Designing a helical minibinder against a bacterial phasin

A phenylalanine on one of the target's helices lay at the centre of this site, flanked by leucines, with asparagines and glutamines nearby. The target was a bacterial phasin, and the starting binder was an 87-residue miniprotein that met it with two helices. Every structure and effect described here was predicted by computation, and none was measured.

Target sequence: MNARNPMNFFETDFTKVMADFKMPGVDMDNVINSQRRNIDALTQANRLAFEGMQTVMRRQQEVLQTMLAEMQGSMNELMTQSAPEEKVAKQTELLQQNFEKLLENMREMTELMAKSNNECADVLSKRFSESLAELKSQVESLKK

Starting binder: DDDDDDDDDSRAVKIIALYNLQEIGAIADQLVFNLEGADDVEDADARRRGVDDDAARRRRARRRALVRSIRRTVREVVREVMRAIAS

This is the structural model for those sequences.
């Protein structure tokens, strides 16, 4: 058993402890289930964030490998150019193409990162609204 | 004093309500983090391009308003829960 927190040595699942605690007129199952849904939503948001990070990292590695290979090929081509006029024109064209590719890669990374953040926000927004309604109901049962 | 049974039930419900409130706070914090993260990414992109179009500005304004609304809502809920527990 993992004893990372000694003050929780007698720790059972918090939901198990609360499930044994029955109170007339109070819907303990709904309160405990609200807590479970909160944890599930946070877990899902973390999973989505991890998957988004994996996508960004994989794509970044692919783009870097492609750019390095293209830079090596461009260098070899420049070394075989014999006319200075043609070397300058070719070098300028290659720099422009590489810069445009870099800009497109930055846009793609921005889109992937924003997509990941929006996916997490969608999950959390929905649960936030639901949990507020549930807590409000729980609080009103305390008043009565 | 003379209602220990009722006091125990009420105390347990208050403890559980406080736990759920704490988790709602955690959800709100993570939600704000993701919303502000999307804004930061879009701000950085606009700076690199030297262009910040109206649609992007409106999206960021909506997200900032949503963040303020979330923070305000959490403060109000905390206040209401604390009032109910004290009574």
């Amino acid at each position: 058993m993992n004893a990372r927190n000694p003050m929780n040595f007698f720790e059972t699942d918090f939901t198990k402890v609360m499930a044994d605690f029955k109170m007339p007129g109070v819907d303990m199952d709904n309160v405990i289930n609200s807590q479970r849904r909160n944890i599930d939503a946070l877990t899902q948001a973390n999973r989505l964030a991890f998957e988004g990070m994996q996508t960004v990292m994989r794509r970044q590695q692919e783009v870097l490998q492609t750019m390095l290979a293209e830079m090596q090929g461009s260098m070899n081509e420049l070394m075989t150019q014999s006319a200075p006029e043609e070397k300058v024109a070719k070098q300028t064209e290659l720099l422009q193409q590489n810069f445009e590719k870099l800009l497109e890669n930055m846009r793609e990374m921005t889109e992937l990162m924003a997509k990941s953040n929006n996916e997490c926000a969608d999950v959390l927004s929905k649960r936030f609204s639901e949990s507020l309604a549930e807590l409000k109901s729980q609080v009103e049962s305390l008043k009565k | 004093d003379d209602d220990d049974d009722d006091d125990d039930d009420s105390r347990a419900v208050k403890i559980i309500a406080l736990y759920n409130l704490q988790e709602i706070g955690a959800i709100a914090d993570q939600l704000v983090f993701n919303l502000e993260g999307a804004d930061d990414v879009e701000d950085a992109d606009a700076r690199r391009r030297g262009v910040d179009d109206d649609a992007a500005r409106r999206r960021r304004a909506r997200r900032r308003a949503l963040v303020r609304s979330i923070r305000r809502t959490v403060r109000e809920v905390v206040r209401e829960v604390m009032r109910a527990i004290a009574s």

Each trial was compared with the parent, meaning the best design up to that point. All changes were made in the binder.

Trial 1 made the change Asn34His in the first helix, where the asparagine rested against the target's Asn117 and Cys120. Predicted affinity was higher. The histidine kept both neighbours and formed a hydrogen bond to Asn117. Its ring probably suited this partly polar spot by offering a flat packing surface together with polar nitrogens. This variant became the parent.

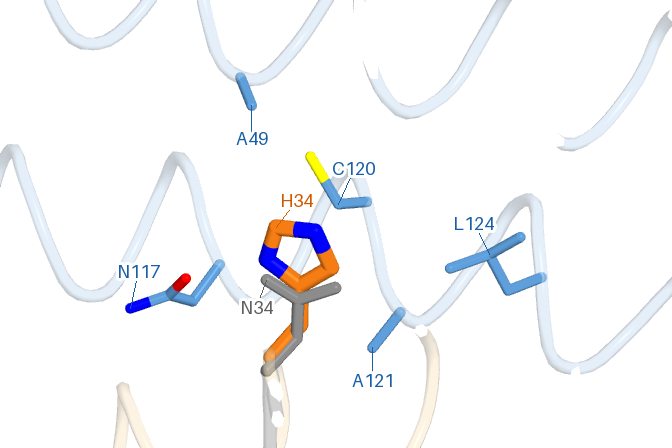
Asn34His near the target's Asn117 and Cys120, with the old side chain in gray, the new one in orange and target residues in blue. Each close-up shows one of several predicted models, with close polar atoms joined by dashes; the discussion ignores those that don't recur across predictions.

Trial 2 combined Ala12Leu + Glu23Ala + Ile70Leu. Ala12 had grazed the target's Phe21 and Met23, Glu23 lay against Gln35 and Asn38, and Ile70, in the second helix, touched Phe128. The combination was predicted to weaken binding. Leu12 made fuller contact with Phe21 and Met23 and reached Met28, while Leu70 stayed on Phe128, but Ala23 lost Gln35. Removing a polar group beside the target's amides may have been costly, although no change was tested alone.

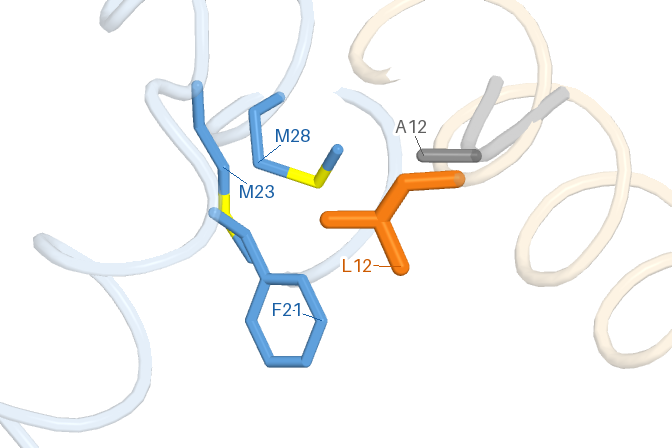
Ala12Leu with the target's Phe21, Met23 and Met28.

Trial 3 introduced Gln30Leu at a position touching the target's Leu42 and Leu124. Predicted affinity was essentially unchanged, and the parent was kept. The leucine met the same residues, suggesting that the hydrocarbon portion of glutamine already supplied the useful packing.

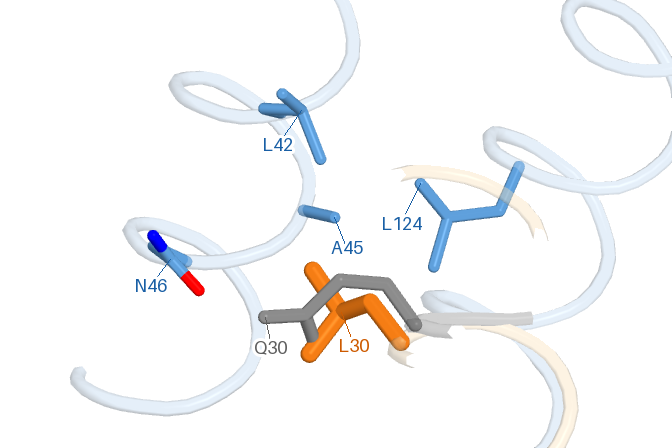
Gln30Leu beside the target's Leu42 and Leu124.

Trial 4 tested Ile27Tyr + Ala28Gly + Glu80Ala. Ile27 sat among the target's Asn38, Leu42, Leu124 and Phe128, Ala28 also touched Phe128, and Glu80 had no consistent partner. Predicted affinity fell sharply. The variant could not be placed reliably on the target, so its contacts were unknown. Tyrosine may have crowded a space fitted to isoleucine, and glycine both removes a methyl group and tends to destabilize a helix.

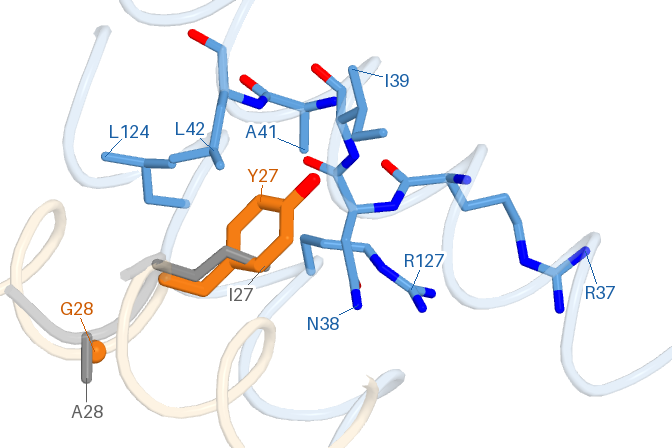
Ile27Tyr and Ala28Gly, with the variant superimposed on the parent's pose near the target's Asn38, Leu42 and Leu124.

Trial 5 brought together Val13Leu + Glu23Asp + Asp45Glu, all in the first helix. Val13 touched the target's Leu142, Glu23 met Gln35 and Asn38, and Asp45 lay on Thr110. These changes were predicted to strengthen binding, and all were carried forward. Leu13 kept Leu142, Asp23 hydrogen-bonded to Gln35 while staying against Asn38, and Glu45 lightly brushed Met106, Arg107 and Thr110. Each change preserved chemistry while adjusting length, so a better fit was plausible, but the credit could not be divided.

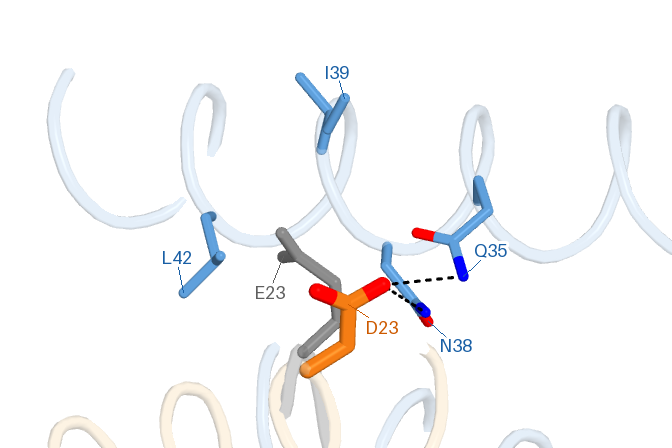
Glu23Asp beside the target's Gln35 and Asn38.

In trial 6 the changes were Ser10Asn + Val74Ile + Val81Pro. Ser10 had skimmed the target's Leu142, while in the second helix Val74 touched Phe128 and Val81 touched Leu135. The variant had much lower predicted affinity and was dropped. Ile74 still reached Phe128, but neither Asn10 nor Pro81 held a stable contact. Proline was the likeliest cause, since it lacks the backbone hydrogen that a helix needs for regular hydrogen bonding.

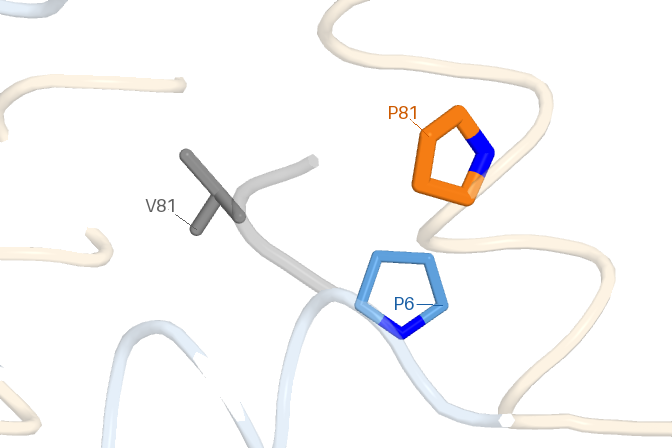
Val81Pro, with the parent superimposed on the variant's pose and the target's Pro6 shown.

Trial 7 made the single change Asp9Ser, where the aspartate only just reached Met23 and Pro24 in a target loop. No appreciable effect on binding was predicted. Serine retained a faint contact with Met23, so exchanging one short, loosely engaged side chain for another apparently mattered little. The parent remained.

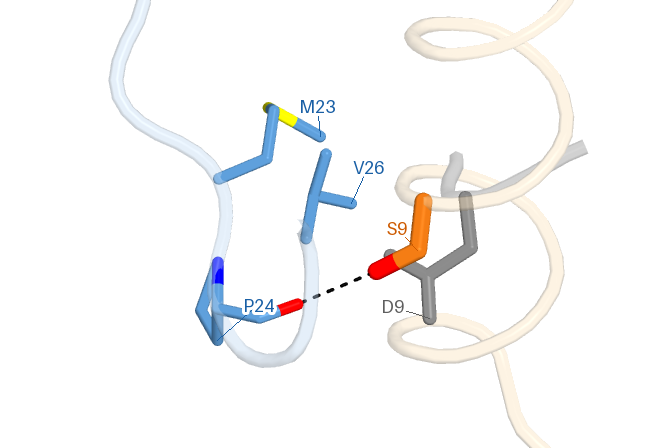
Asp9Ser near the target's Met23, Pro24 and Val26.

Trial 8 combined Asp23Tyr + His34Val + Gly37Arg. Asp23 and His34 hydrogen-bonded to the target's Gln35 and Asn117, respectively, and Gly37 lay at the fringe of Asn117. The set was predicted to weaken binding greatly. Tyr23 spread over Gln35, Asn38, Ile39 and Leu42, Val34 touched Asn117, Cys120 and Ala121, and Arg37 remained marginal. Both hydrogen bonds disappeared, and the binder's Leu35 and Val41 lost Ala121 and Thr110. The added packing seemed a poor substitute for the polar pairings.

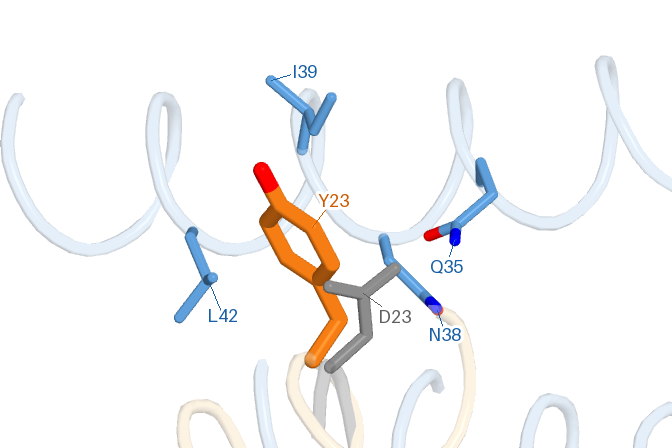
Asp23Tyr with the target's Gln35, Asn38, Ile39 and Leu42.

Trial 9 tried Lys14Tyr + Ile24Phe + Arg49Gln. Lys14 rested on the target's Leu142, and Ile24 nestled among Phe128, Ser131, Leu132 and Leu135. Arg49 hydrogen-bonded to the backbone of Leu103 but lay against the similarly charged Arg107. Predicted affinity stayed about level, so nothing was retained. Phe24 kept the isoleucine's neighbours, Tyr14 lost Leu142, and Gln49 gave up the hydrogen bond along with the repulsion. Elsewhere, the binder's Leu31 gained Phe128, while Leu21 and Val81 lost Leu135. The hydrophobic patch apparently accepted an aromatic ring, though gains and losses may have cancelled.

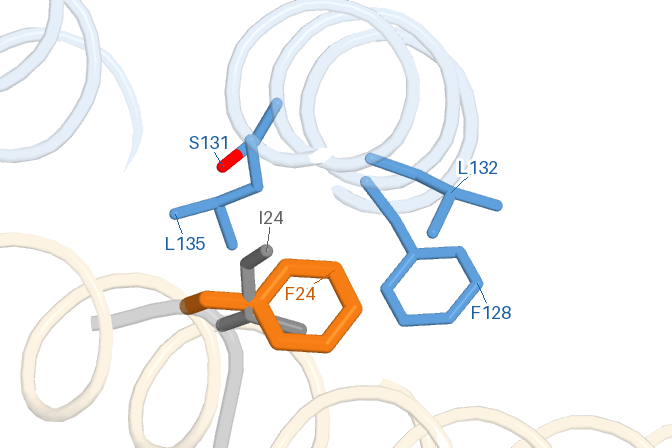
Ile24Phe among the target's Phe128, Ser131, Leu132 and Leu135.

Trial 10 consisted of Asn20Tyr + His34Asn + Thr73Ile. Asn20 touched the target's Gln35 and hydrogen-bonded to Gln138, His34 paired with Asn117, and Thr73 met Phe128 and Leu132. The prediction showed no clear difference in affinity, and the parent stood. Tyr20 hydrogen-bonded to the backbone of Asn30 and Val31 and made broad contact extending to Leu135 and Gln138, while Ile73 kept the threonine's partners. Asn34 now hydrogen-bonded to Asn117, so that bond was not unique to histidine. Any benefit from tyrosine could have been masked by undoing the change from trial 1.

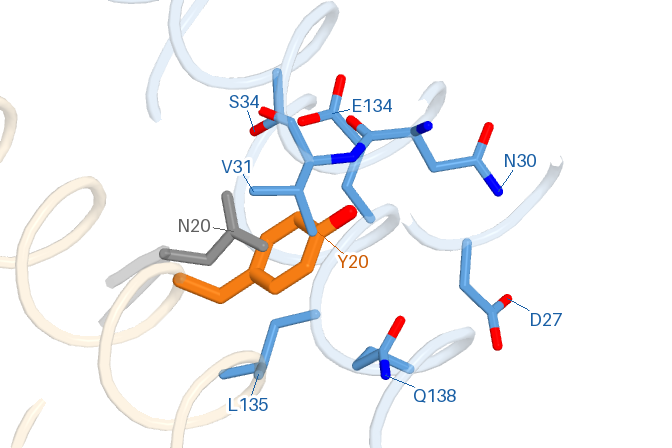
Asn20Tyr near the target's Asn30, Val31, Ser34, Leu135 and Gln138.

Trial 11 examined Arg63Asn in the second helix, where the arginine made a glancing contact with the target's Asn118. Predicted binding was much the same, and the change was not adopted. The shorter asparagine found no regular partner, implying that the original contact contributed little.

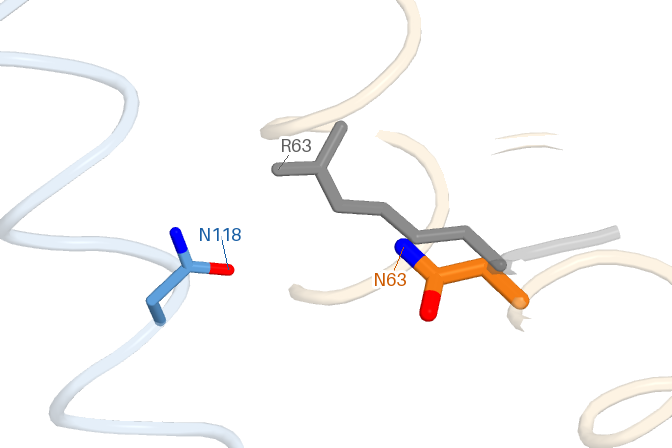
Arg63Asn near the target's Asn118.

Trial 12 made the change Val41Ala, removing methyl groups from a residue that lay on the target's Thr110 and Met113. This too left predicted affinity about where it was. Alanine touched Ala114 instead, and the binder's His34 gained Ala121, so a small adjustment may have compensated for the lost bulk. Valine stayed in the parent.

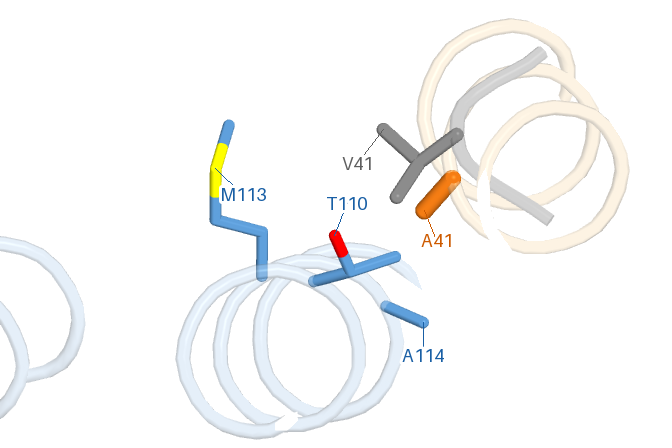
Val41Ala with the target's Thr110, Met113 and Ala114.

Trial 13 tested Ser10Asn alone, at the edge of the target's Leu142. The change was predicted neither to strengthen nor to weaken binding and was set aside. Asparagine made the same slight contact as serine. The loss in trial 6 therefore more probably came from the changes in the second helix.

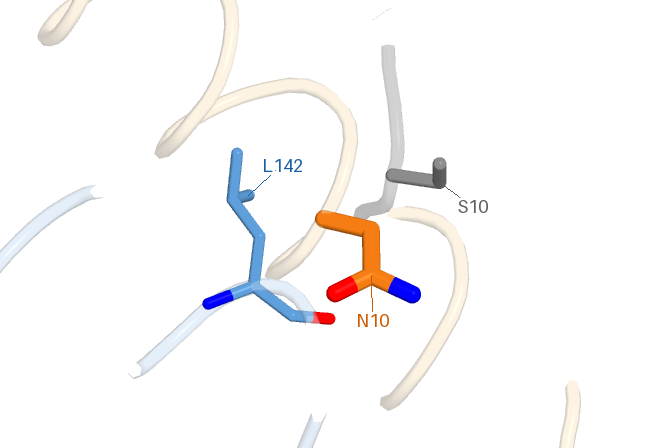
Ser10Asn beside the target's Leu142.

Trial 14 combined Ile24Asn + Val41His + Ala84Glu. Ile24 occupied the patch around the target's Phe128, Leu132 and Leu135, Val41 touched Thr110 and Met113, and Ala84 just reached Val139 and Lys143. Predicted affinity was far lower. Yet each new residue made a polar interaction: Asn24 hydrogen-bonded to Ser131, His41 did so to Asn117, and Glu84 formed a salt bridge with Lys143. Asn24, however, lost Phe128 and the leucines. Since phenylalanine had been tolerated there, the loss of hydrophobic packing was the most plausible explanation.

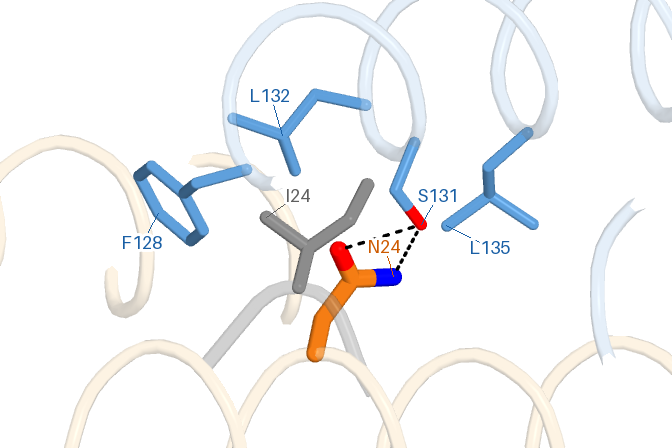
Ile24Asn with the target's Phe128, Ser131, Leu132 and Leu135.

Trial 15 introduced Asp23Tyr + Ile27Tyr + Val41Tyr. Asp23 had hydrogen-bonded to the target's Gln35, Ile27 lay among Asn38, Leu42, Leu124 and Phe128, and Val41 met Thr110 and Met113. Together they were predicted to weaken binding severely. Tyr23 lost Gln35, whereas Tyr41 kept the valine's partners. Tyr27 hydrogen-bonded to Asn38 and added Ala41 and Arg127 to its neighbours, but the binder's Ala28 lost Phe128 and Gln30 lost Leu42. The rings may have wedged the helices apart, which would fit trials 4 and 8, although neither Tyr23 nor Tyr27 was tested alone.

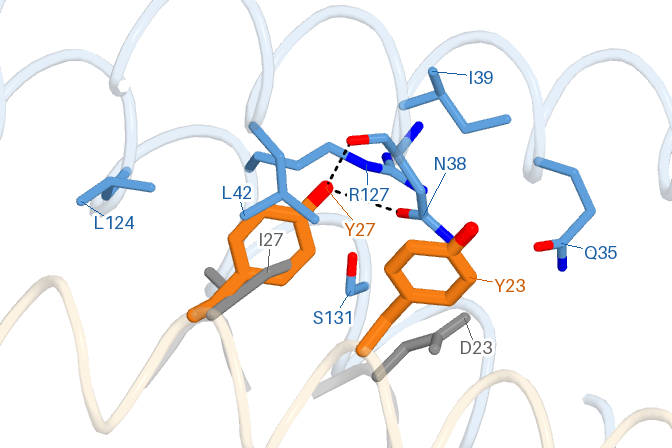
Ile27Tyr and Asp23Tyr near the target's Gln35, Asn38, Leu42, Leu124 and Arg127.

Trial 16 tested Asp9Glu + Tyr19Met + Ile70Thr. Asp9 grazed the target's Met23 and Pro24, Tyr19 grazed Gln35, and Ile70 touched Phe128. Predicted affinity rose, and this variant became the parent. Glu9 settled against Pro24 and Gly25, Met19 remained peripheral, and Thr70 kept Phe128. The binder's Val41 and Glu42 also gained Ala114, and Val77 gained Leu135. Glutamate's longer reach may have helped, but these scattered gains suggested a subtle reseating that could not be assigned to one change.

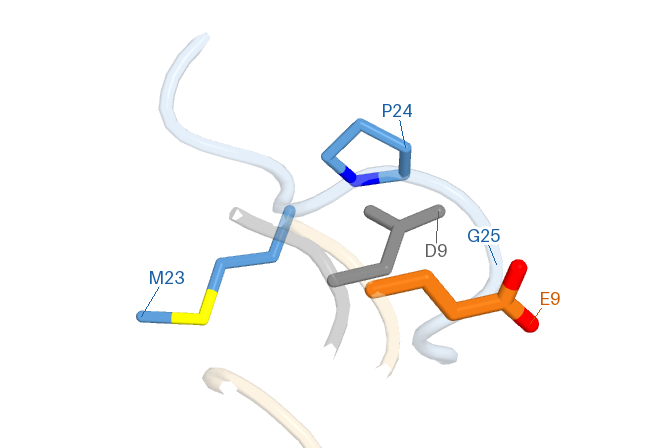
Asp9Glu beside the target's Met23, Pro24 and Gly25.

Trial 17 combined Glu9Ala + Gln30Lys + Val77Ile. Glu9 lay on the target's Pro24 and Gly25, Gln30 on Leu42 and Leu124, and Val77 on Leu135. Predicted affinity hardly moved, and the parent was kept. Ala9 only brushed the loop, Lys30 traded Leu42 for a hydrogen bond to Asn46, and Ile77 added Leu132 and Lys136, while the binder's Ile24 lost Leu132. Contacts seemed to have been redistributed without net gain.

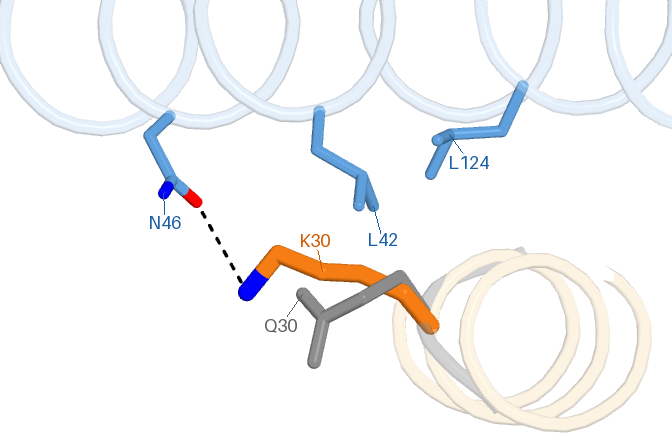
Gln30Lys with the target's Leu42, Asn46 and Leu124.

The best design was the variant from trial 16, carrying Asp9Glu + Val13Leu + Tyr19Met + Glu23Asp + Asn34His + Asp45Glu + Ile70Thr. Its predicted affinity was far higher than that of the starting binder, and its interface was modelled with confidence.

Final binder: DDDDDDDDESRALKIIALMNLQDIGAIADQLVFHLEGADDVEDAEARRRGVDDDAARRRRARRRALVRSTRRTVREVVREVMRAIAS

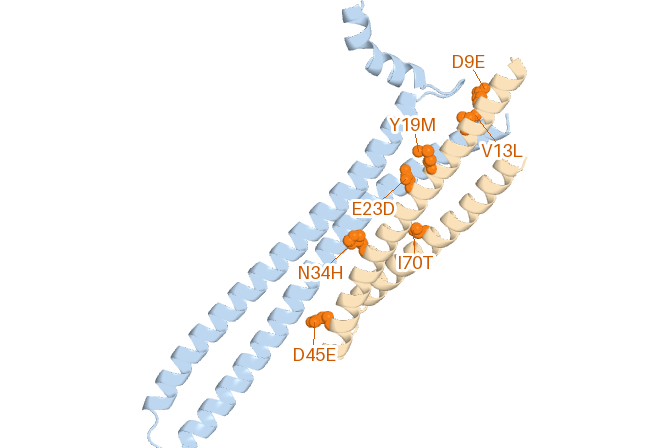
The final complex, with the target in pale blue, the binder in pale orange and side chains that differ from the start as orange spheres.

For this target, the predictions favored hydrophobic cover of Phe128 and the surrounding leucines. Binder positions 24, 27, 28 and 31 supplied it from the first helix, supported by 70, 73, 74, 77 and 81 from the second. Position 24 suited a sizeable nonpolar side chain and position 27 suited isoleucine, while threonine sufficed at 70 and 73. Beside this core, the predictions favored hydrogen-bonding residues: aspartate at 23, facing Gln35 and Asn38, and histidine at 34, facing Asn117. Positions 10, 30, 41 and 63 each tolerated a substitution with little effect. The features to avoid, all inferred from combined changes, were a polar residue at 24, tyrosine at 23 or 27, and glycine or proline at the helical contact positions 28 and 81. New hydrogen bonds and salt bridges did not rescue predicted binding when packing around Phe128 was lost.